# Designing an antibody Fv against a Streptomyces barstar-domain protein

The target is a barstar (barnase inhibitor) domain-containing protein from Streptomyces: MTLDPRPLAPALAAAEEAGWGVVRLDLDGVRSKAALMRRCARALAAPEWFGGNWDALADVLADLSWLPEAPGRLLAVTSWRGYAAERPEDWDTLTEVLEGAADFWREQRERDGAPPLTVLLSA

The starting binder is an antibody Fv: VH: EVQLVESGGGLVQPGGSLRLSCAASGFDLGDYSMHWVRQAPGKGLEWVARIRLSRGIIRYADSVKGRFTISADTSKNTAYLQMNSLRAEDTAVYYCARTDYPRKGSIGGLDYWGQGTLVTVSS VL: DIQMTQSPSSLSASVGDRVTITCRASQDISSLDNNFLAWYQQKPGKAPKLLIYWADKLQSGVPSRFSGSGSGTDFTLTISSLQPEDFATYYCQQYEDFPWTFGQGTKVEIK

In silico complex, binder last:
């Protein structure tokens, strides 16, 4: 998938109509990897064992078993431009991890009908 | 019983190629990260590469990037290390190992290791 | 890259002694109050064996005389009462960021 920015409101409305779970990853004020990992932990309601490195983030995004059951999930990344400008290399890594997670769930859906994960960058 | 068995080591000339295999039993390698770690004779441990199929993330040490390729075949429960453009400094015992995690994020630590397979790169 | 430095490089001790090995990371290897540090034991001709992960968690099947402590950049492996089977080389390893890196090893000799 591509992470081109897209309108948030239509995506939220579509997710609500489909009964999808929504995770909002708001990066307002986030300017460090440590702050990013804290924000990810909060947005995902991550278990206490979430380690907080990139590997750990990829792991929790490929699990999600603690979240309410849903036919699909939307992960909406908001207020991200400040972080992307301040931490461009970390931003590249985050987007790669998010894309990998979406790809993982797409493969699981094709194999076993697992709920998809859609990642959106808000416009 | 968890077992990892490496094979494919041997004597090869500089510039040559070898493919190492790591046959896993007692667990599904798709549920874990698989790693290669090498140890030159009389020296310490050097991490070489990691694959996590479920996250689509592959990482390499700088010393092998572009020359080695890590892969896995879940139908054979086997991981591989394709080694090209071999150099004398690649001479080592190569271990495969897994990261200890059940299903809920990275726990860290390489909890099971194979016996190792010797690669000798010499004229 | 995160460099891991162990001290001492080698030591000799008697059965029953308390042994400590230190490991220093070139930068903080913690995140969300987790320390990304493991300890391994390697006997001659054998593969390494995981002893400790997350700096202080004992791996299943590892004797309780082994313990880990420390945070941030400074870590310690302790063997509370050295046994003859503890003759080995010990490695610390960080897994906070790639590449994953090991300390240079500490050789423990009995007697």
């Amino acid at each position: 998938m591509t992470l081109d920015p897209r309108p948030l409101a239509p995506a939220l409305a579509a997710a609500e109509e489909a009964g999808w779970g929504v995770v909002r990853l708001d990066l307002d004020g986030v300017r460090s990897k440590a702050a990013l990992m804290r924000r990810c932990a909060r947005a995902l309601a991550a278990p206490e064992w979430f380690g907080g490195n990139w590997d750990a983030l990829a792991d929790v995004l490929a699990d999600l078993s603690w979240l309410p059951e849903a036919p699909g999930r939307l992960l909406a990344v908001t207020s991200w431009r400040g972080y992307a400008a301040e931490r461009p290399e970390d931003w590249d890594t985050l987007t790669e991890v998010l894309e990998g997670a979406a790809d993982f769930w797409r493969e699981q859906r094709e194999r076993d009908g697992a709920p998809p994960l859609t990642v959106l960058l808000s416009a | 019983e968890v077992q990892l068995v490496e094979s494919g080591g041997g004597l090869v000339q500089p510039g040559g190629s070898l493919r190492l295999s790591c046959a896993a039993s007692g667990f599904d390698l798709g549920d874990y990260s698989m790693h290669w770690v090498r140890q030159a004779p009389g020296k310490g441990l050097e991490w070489v590469a990691r694959i996590r199929l479920s996250r689509g993330i592959i990482r390499y040490a700088d010393s092998v990037k572009g020359r080695f390729t890590i892969s896995a075949d879940t139908s054979k429960n086997t991981a591989y290390l394709q080694m090209n453009s071999l150099r004398a400094e690649d001479t080592a015992v190569y271990y495969c190992a897994r990261t200890d995690y059940p299903r809920k994020g990275s726990i860290g630590g390489l909890d099971y290791w194979g016996q190792g397979t010797l690669v000798t790169v010499s004229s | 890259d995160i460099q891991m430095t162990q001290s001492p490089s080698s030591l000799s001790a008697s059965v029953g002694d308390r042994v400590t090995i230190t490991c220093r990371a070139s930068q903080d290897i913690s995140s969300l109050d987790n320390n990304f540090l493991a300890w391994y034991q390697q006997k001659p001709g054998k593969a390494p064996k995981l002893l400790i992960y997350w700096a202080d968690k004992l791996q299943s099947g590892v004797p309780s005389r082994f313990s880990g402590s420390g945070s941030g950049t400074d870590f310690t492996l302790t063997i509370s009462s050295l046994q003859p089977e503890d003759f080995a080389t010990y490695y610390c390893q960080q897994y906070e960021d790639f590449p994953w890196t090991f300390g240079q090893g500490t050789k423990v000799e009995i007697k």

Numbering runs sequentially along each chain, not by an antibody scheme. All structures and outcomes here are computed; none is measured.

The site centres on the target's Trp49–Asn53 loop and nearby helical residues, including Lys33, Met37, Arg38, Trp54, Asp55 and Asp59. Initially, heavy CDR-H2 arginines pair with the target's aspartates, CDR-L1 lies against the loop, and light Glu96 pairs with target Lys33. Each mutant is made from and compared with the template, the best design so far.

## 1. Heavy p.Pro102Ser / light p.Asp97Leu

Q: Is this mutant predicted to lose affinity for the target?

A: No, it gains predicted affinity and becomes the template. In CDR-L3, light Asp97 only grazes target Lys33, whereas hydrophobic leucine packs against target Trp54 and Thr93. Heavy 102, in CDR-H3, makes no lasting contact either way. The pose shifts, and heavy Arg52 trades target Asp59 for Asp63. Neither mutation can be credited alone.

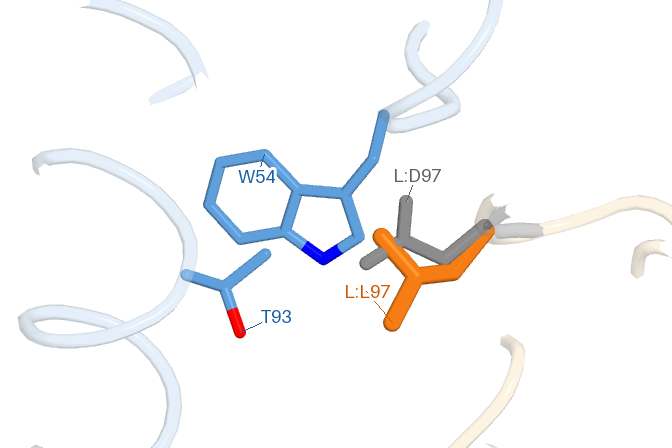
Light p.Asp97Leu near target Trp54 and Thr93, with the old binder overlaid on the new pose, the old side chain gray, the new orange and target residues blue. Here and below, any dashes link polar atoms that lie close in one sampled model; some don't hold up in repeat predictions, and the text doesn't count them.

## 2. Heavy p.Ile57Leu

Q: Would this mutation strengthen the modelled grip on the target?

A: No, predicted binding stays roughly where it was, so the template stands. In CDR-H2, isoleucine rests on target Ala62, and leucine also reaches Asp59 and Phe104. The extra packing brings no clear benefit.

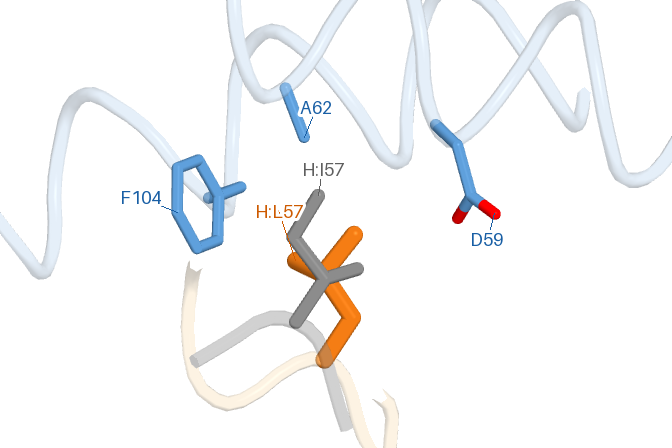
Heavy p.Ile57Leu with target Asp59, Ala62 and Phe104.

## 3. Light p.Ile29Leu

Q: Is this mutant expected to be affinity-enhancing, affinity-reducing or neutral?

A: Neutral in the prediction, and the template is unchanged. Both isomers merely brush target Lys33, so this CDR-L1 position probably contributes little directly.

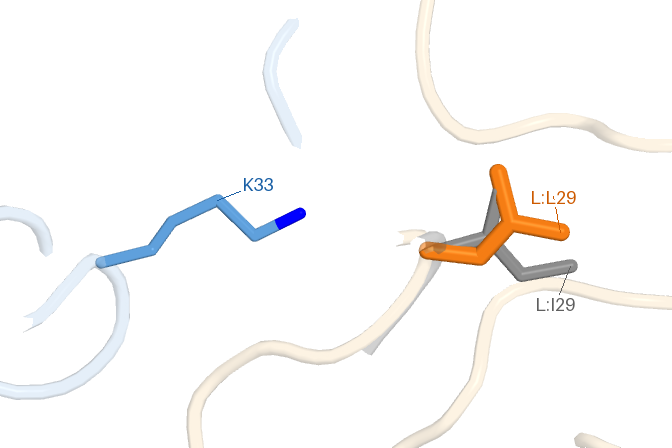
Light p.Ile29Leu with target Lys33.

## 4. Light p.Leu32Ile / p.Phe36Asn

Q: With only these differences from the template, would predicted binding remain the same?

A: Yes, about the same, and neither is kept. In CDR-L1, light Ile32 retains leucine's packing on target Met37, Arg38 and Gly52 but loses Ala34. Light Phe36 covers target Gly51, Gly52 and Asn53, while the smaller asparagine reaches only Asn53. Light Ser31 and Asn34 also lose their hydrogen bonds to the loop backbone, although Ser31 gains packing on target Asn53. The contacts do not explain why these losses are tolerated.

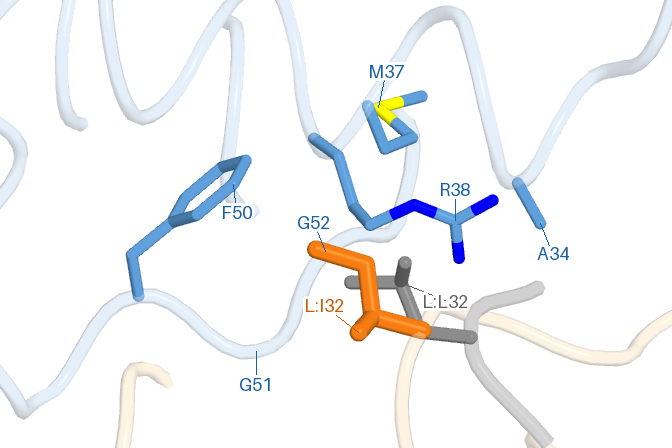
Light p.Leu32Ile with target Ala34, Met37, Arg38 and Gly52.

## 5. Light p.Leu97Ile

Q: Does this mutant lose computed affinity?

A: No, computed affinity is preserved, and the template stays. Isoleucine keeps leucine's contact with target Trp54 but drops Thr93, suggesting that this position need not reach the threonine.

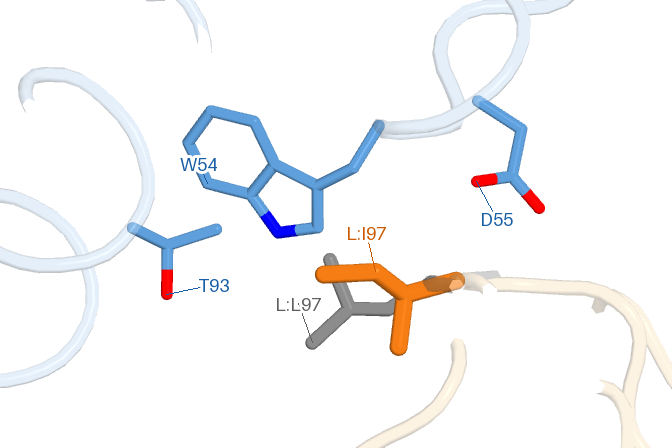
Light p.Leu97Ile with target Trp54, Asp55 and Thr93.

## 6. Light p.Tyr95Phe

Q: Would this mutation tighten the predicted grip?

A: Yes, it strengthens predicted binding and gives a new template. This CDR-L3 residue hydrogen-bonds to target Asn53 through its own backbone, before and after. Phenylalanine keeps the ring and sheds the hydroxyl, but the contacts do not reveal why that helps.

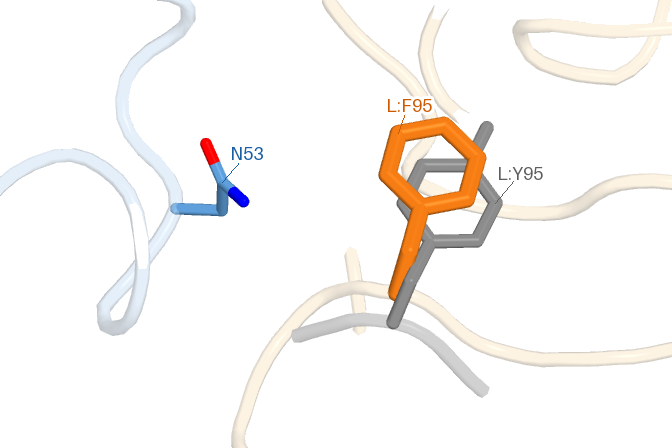
Light p.Tyr95Phe with target Asn53.

## 7. Heavy p.Ser106Tyr

Q: Does the prediction class this mutant as affinity-enhancing, affinity-reducing or neutral?

A: Neutral, so the template is retained. In CDR-H3, serine skims target Trp49, and tyrosine skims Trp49 and Asn53. The added ring apparently finds no surface to settle on.

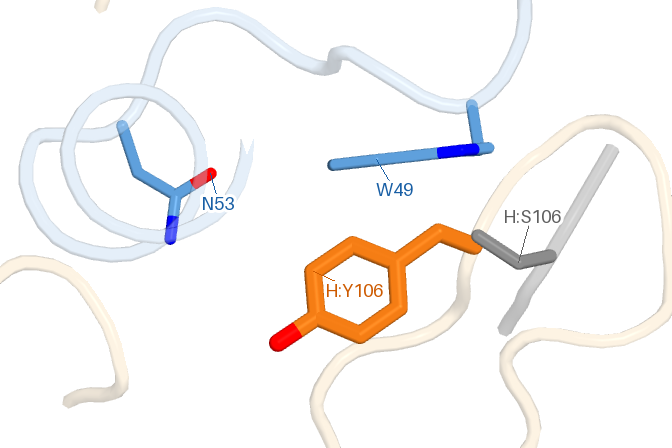
Heavy p.Ser106Tyr with target Trp49 and Asn53.

## 8. Heavy p.Arg59Tyr / light p.Phe36Ser

Q: If these were the only changes, would modelled binding stay the same?

A: No, it is predicted to decrease, and both are discarded. Heavy 59, in CDR-H2, only grazes target Ala58 with either residue. Light Ser36 replaces the ring's packing across target Gly51–Asn53 with a hydrogen bond to Asn53. Despite new contacts nearby, light Asn34 and Trp100 lose hydrogen bonds to target Gly51 and Asp55, respectively. Mutant 4 tolerates losing the ring, so the missing heavy-chain charge may also matter.

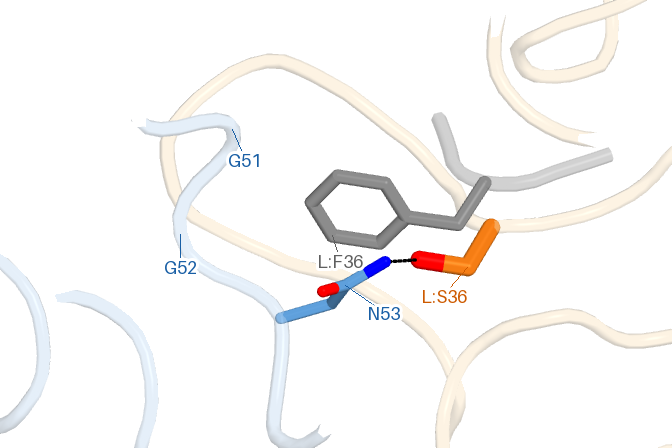
Light p.Phe36Ser with target Gly51, Gly52 and Asn53.

## 9. Light p.Glu96Tyr

Q: Is this mutant expected to lose affinity?

A: Yes, the predicted loss is large, with no reliable pose, and the template stands. In CDR-L3, glutamate forms a salt bridge with target Lys33, packs against Asn53 and Trp54, and hydrogen-bonds with Trp54 and Asp55, partly backbone to backbone. Tyrosine cannot supply the charge and is probably too bulky here.

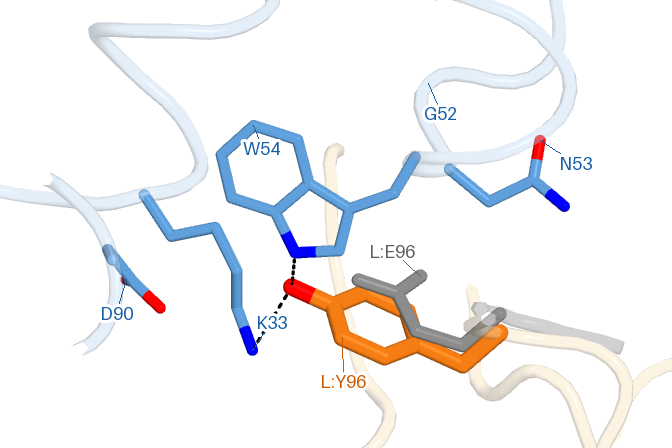
Light p.Glu96Tyr with target Lys33, Asn53 and Trp54.

## 10. Light p.Glu96Asp

Q: Would this mutation strengthen the computed grip?

A: Yes, predicted binding strengthens, making this the template. Aspartate keeps the salt bridge to target Lys33 and the backbone pairing with Trp54 and Asp55, and its side chain hydrogen-bonds to the Trp54 backbone. Glutamate's packing disappears, as does light Ser30's backbone hydrogen bond to target Lys33. The shorter acid may hold the same charge in place with less flexibility to give up.

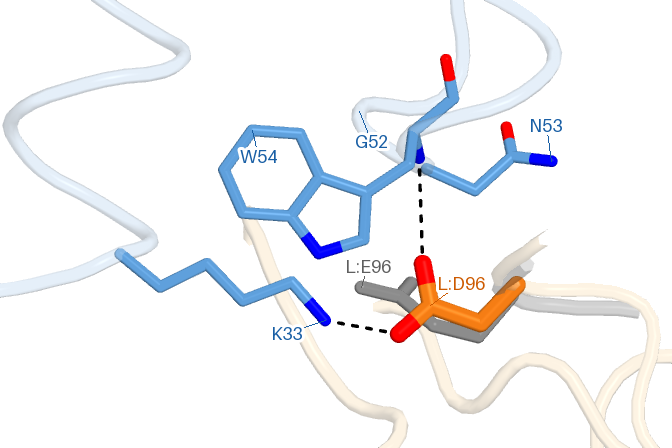
Light p.Glu96Asp with target Lys33, Asn53 and Trp54.

## 11. Heavy p.Tyr101Val / light p.Leu32Tyr

Q: Is the modelled effect affinity-enhancing, affinity-reducing or neutral?

A: Affinity-reducing in the model, so the template stays. In CDR-H3, heavy Val101 loses tyrosine's glancing contacts with target Trp49 and Asp59. Light Tyr32 still packs on target Met37, Arg38 and Gly52 but exchanges Ala34 for Gly51, and light Ser30 regains its bond to target Lys33. The ring may fit less well than leucine, though either mutation could be responsible.

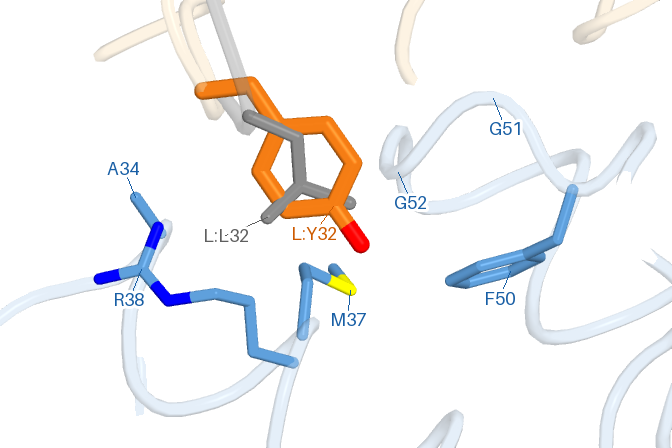
Light p.Leu32Tyr with target Ala34, Met37, Arg38, Gly51 and Gly52.

## 12. Light p.Ser31Lys

Q: With this as the only difference, would predicted binding remain the same?

A: No, it is predicted to fall sharply, with no dependable pose, and the mutation is dropped. In CDR-L1, serine tucks against target Lys33 and hydrogen-bonds to the Gly52 backbone. A long, positive side chain probably crowds this spot and repels the target's lysine.

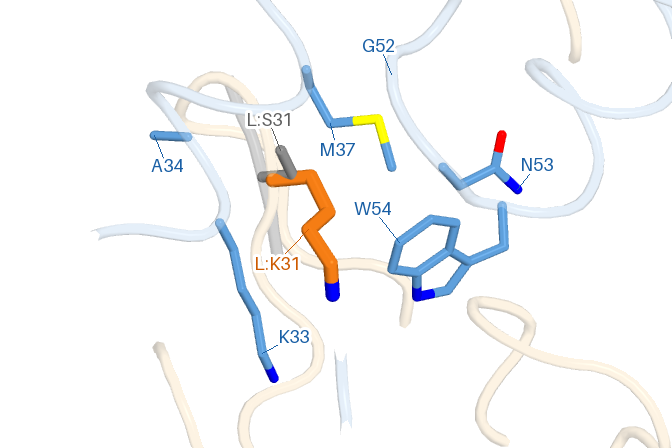
Light p.Ser31Lys with target Lys33, Ala34, Met37 and Gly52.

## 13. Heavy p.Gly30Ser

Q: Does this mutant lose predicted affinity?

A: No, predicted affinity is preserved, and the template is unchanged. Neither residue at this CDR-H1 position has a persistent contact with the target.

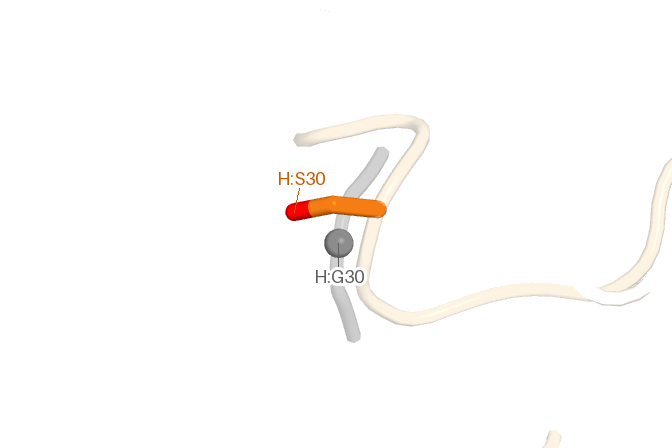
Heavy p.Gly30Ser, with no target residue close enough to be drawn.

## 14. Light p.Ser30Pro / p.Asp96Asn

Q: Would these mutations strengthen the modelled grip?

A: No, the predicted grip weakens greatly, no convincing pose emerges, and both are discarded. Light Asn96 has nearly aspartate's shape but lacks the charge that pairs with target Lys33. Light Ser30 only brushes that lysine, yet proline could distort CDR-L1. Losing the charge is a plausible cause, consistent with mutant 9, but it is not isolated here.

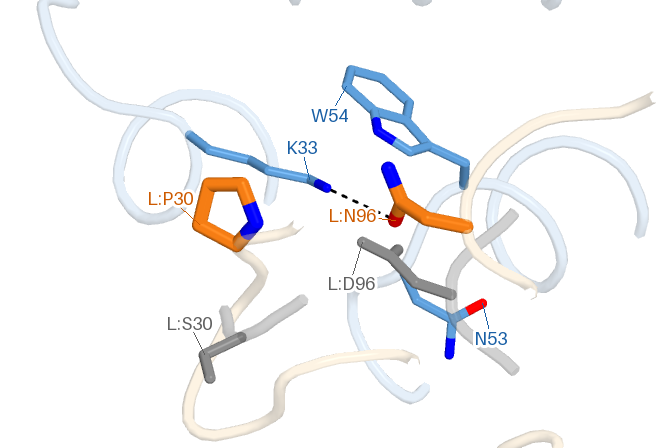
Light p.Ser30Pro / p.Asp96Asn with target Lys33, Asn53 and Trp54.

## 15. Light p.Leu97Asp / p.Pro99Val

Q: Is this mutant predicted to be affinity-enhancing, affinity-reducing or neutral?

A: Strongly affinity-enhancing in the prediction, and it becomes the template. Light 97 returns to aspartate, giving up packing on target Trp54 and Thr93 for a faint touch on Trp54. Light 99 makes no lasting contact either way. The pose shifts: heavy Arg50 moves from target Asp59 to Asp55, heavy Arg52 also pairs with Asp55, and heavy Arg55 leaves target Asp63 and packs on Ala58. Removing proline may let CDR-L3 settle differently, but the mutations' effects cannot be separated.

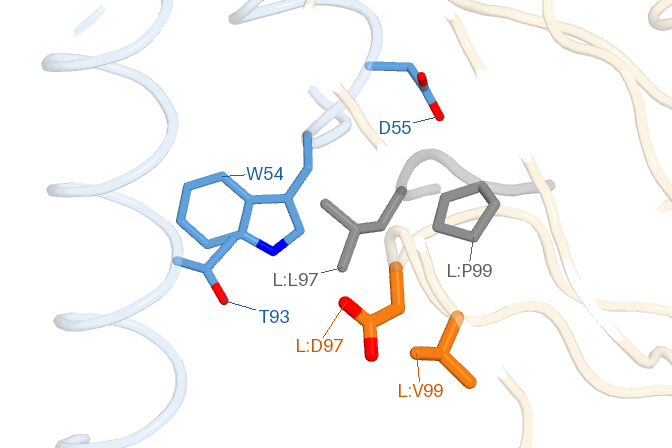
Light p.Leu97Asp / p.Pro99Val with target Trp54, Asp55 and Thr93.

## 16. Heavy p.Arg50Ile / light p.Leu32Thr

Q: If only these residues differed, would computed binding stay the same?

A: No, it is predicted to drop steeply, so the template stands. In CDR-H2, heavy Ile50 forfeits the salt bridge to target Asp55. Light Thr32 keeps packing on target Arg38 and adds a hydrogen bond to it, but loses Ala41, Phe50 and Gly52. The pose shifts, breaking the salt bridges from heavy Arg52 to target Asp55 and from heavy Arg59 to target Glu96. Lost charge pairing and lost packing may both contribute.

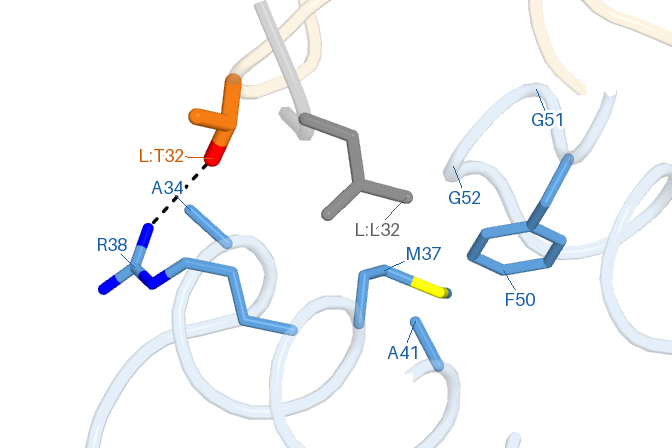
Light p.Leu32Thr with target Arg38, Ala41, Phe50 and Gly52.

## 17. Heavy p.Arg50His / light p.Phe95Asn

Q: Is this mutant expected to lose affinity?

A: Yes, much predicted affinity is lost, and the template stays. Heavy His50, shorter and mostly uncharged, only grazes target Asp55 where arginine forms a salt bridge. Light Asn95 keeps the backbone hydrogen bond to target Asn53, but neighbouring light Asp96 stops packing on target Lys33. Together with mutant 16, this suggests that heavy Arg50 matters, although it is never mutated alone.

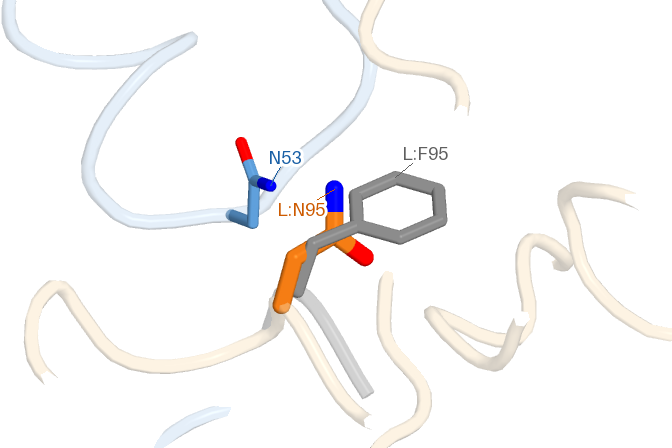
Light p.Phe95Asn with target Asn53.

## The resulting design

The best design overall is mutant 15: VH: EVQLVESGGGLVQPGGSLRLSCAASGFDLGDYSMHWVRQAPGKGLEWVARIRLSRGIIRYADSVKGRFTISADTSKNTAYLQMNSLRAEDTAVYYCARTDYSRKGSIGGLDYWGQGTLVTVSS VL: DIQMTQSPSSLSASVGDRVTITCRASQDISSLDNNFLAWYQQKPGKAPKLLIYWADKLQSGVPSRFSGSGSGTDFTLTISSLQPEDFATYYCQQFDDFVWTFGQGTKVEIK

It carries heavy p.Pro102Ser and light p.Tyr95Phe / p.Glu96Asp / p.Pro99Val, with light 97 back at its original aspartate. Its predicted binding is far better than the starting binder's, and its interface is modelled with confidence.

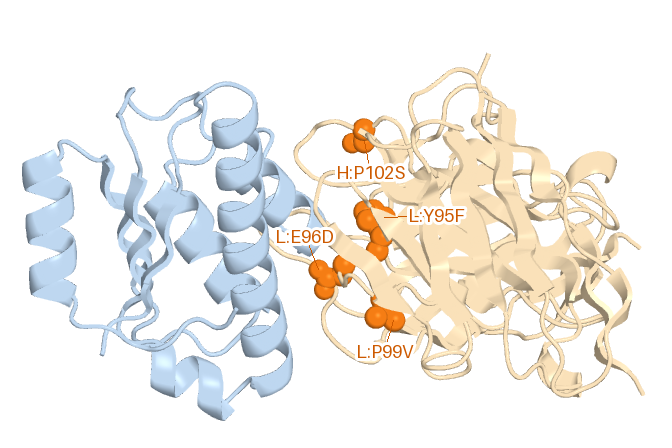
The whole final complex, with the target pale blue, the binder pale orange and side chains that differ from the start as orange spheres.

## What this target wants

The predictions favor matched charges. Light 96 should be acidic to meet target Lys33, preferably aspartate. Heavy Arg50, Arg52 and Arg55 engage target Asp55 and Asp59, while heavy Arg59 pairs with target Glu96.

Along the target's loop, the favored design has a small serine at light 31 and asparagine at light 34 to bond with the glycine backbones. Light 32 appears to suit an aliphatic residue such as leucine, packed between target Arg38 and Phe50. Light Phe36 covers the loop, though it may be replaceable. Light Phe98 packs on target Trp54, Asp55, Thr93 and Val97, and heavy Lys104 rests on target Trp49. Phenylalanine is preferred to tyrosine at light 95, and light Asp97 with Val99 is favored as a pair.

The predictions argue most directly against tyrosine at light 96 and lysine at light 31. Paired mutations also caution against neutralizing light 96 or replacing heavy Arg50. The substitutions tried at heavy 30, 57 and 106 and light 29 offer little, even where they add contacts.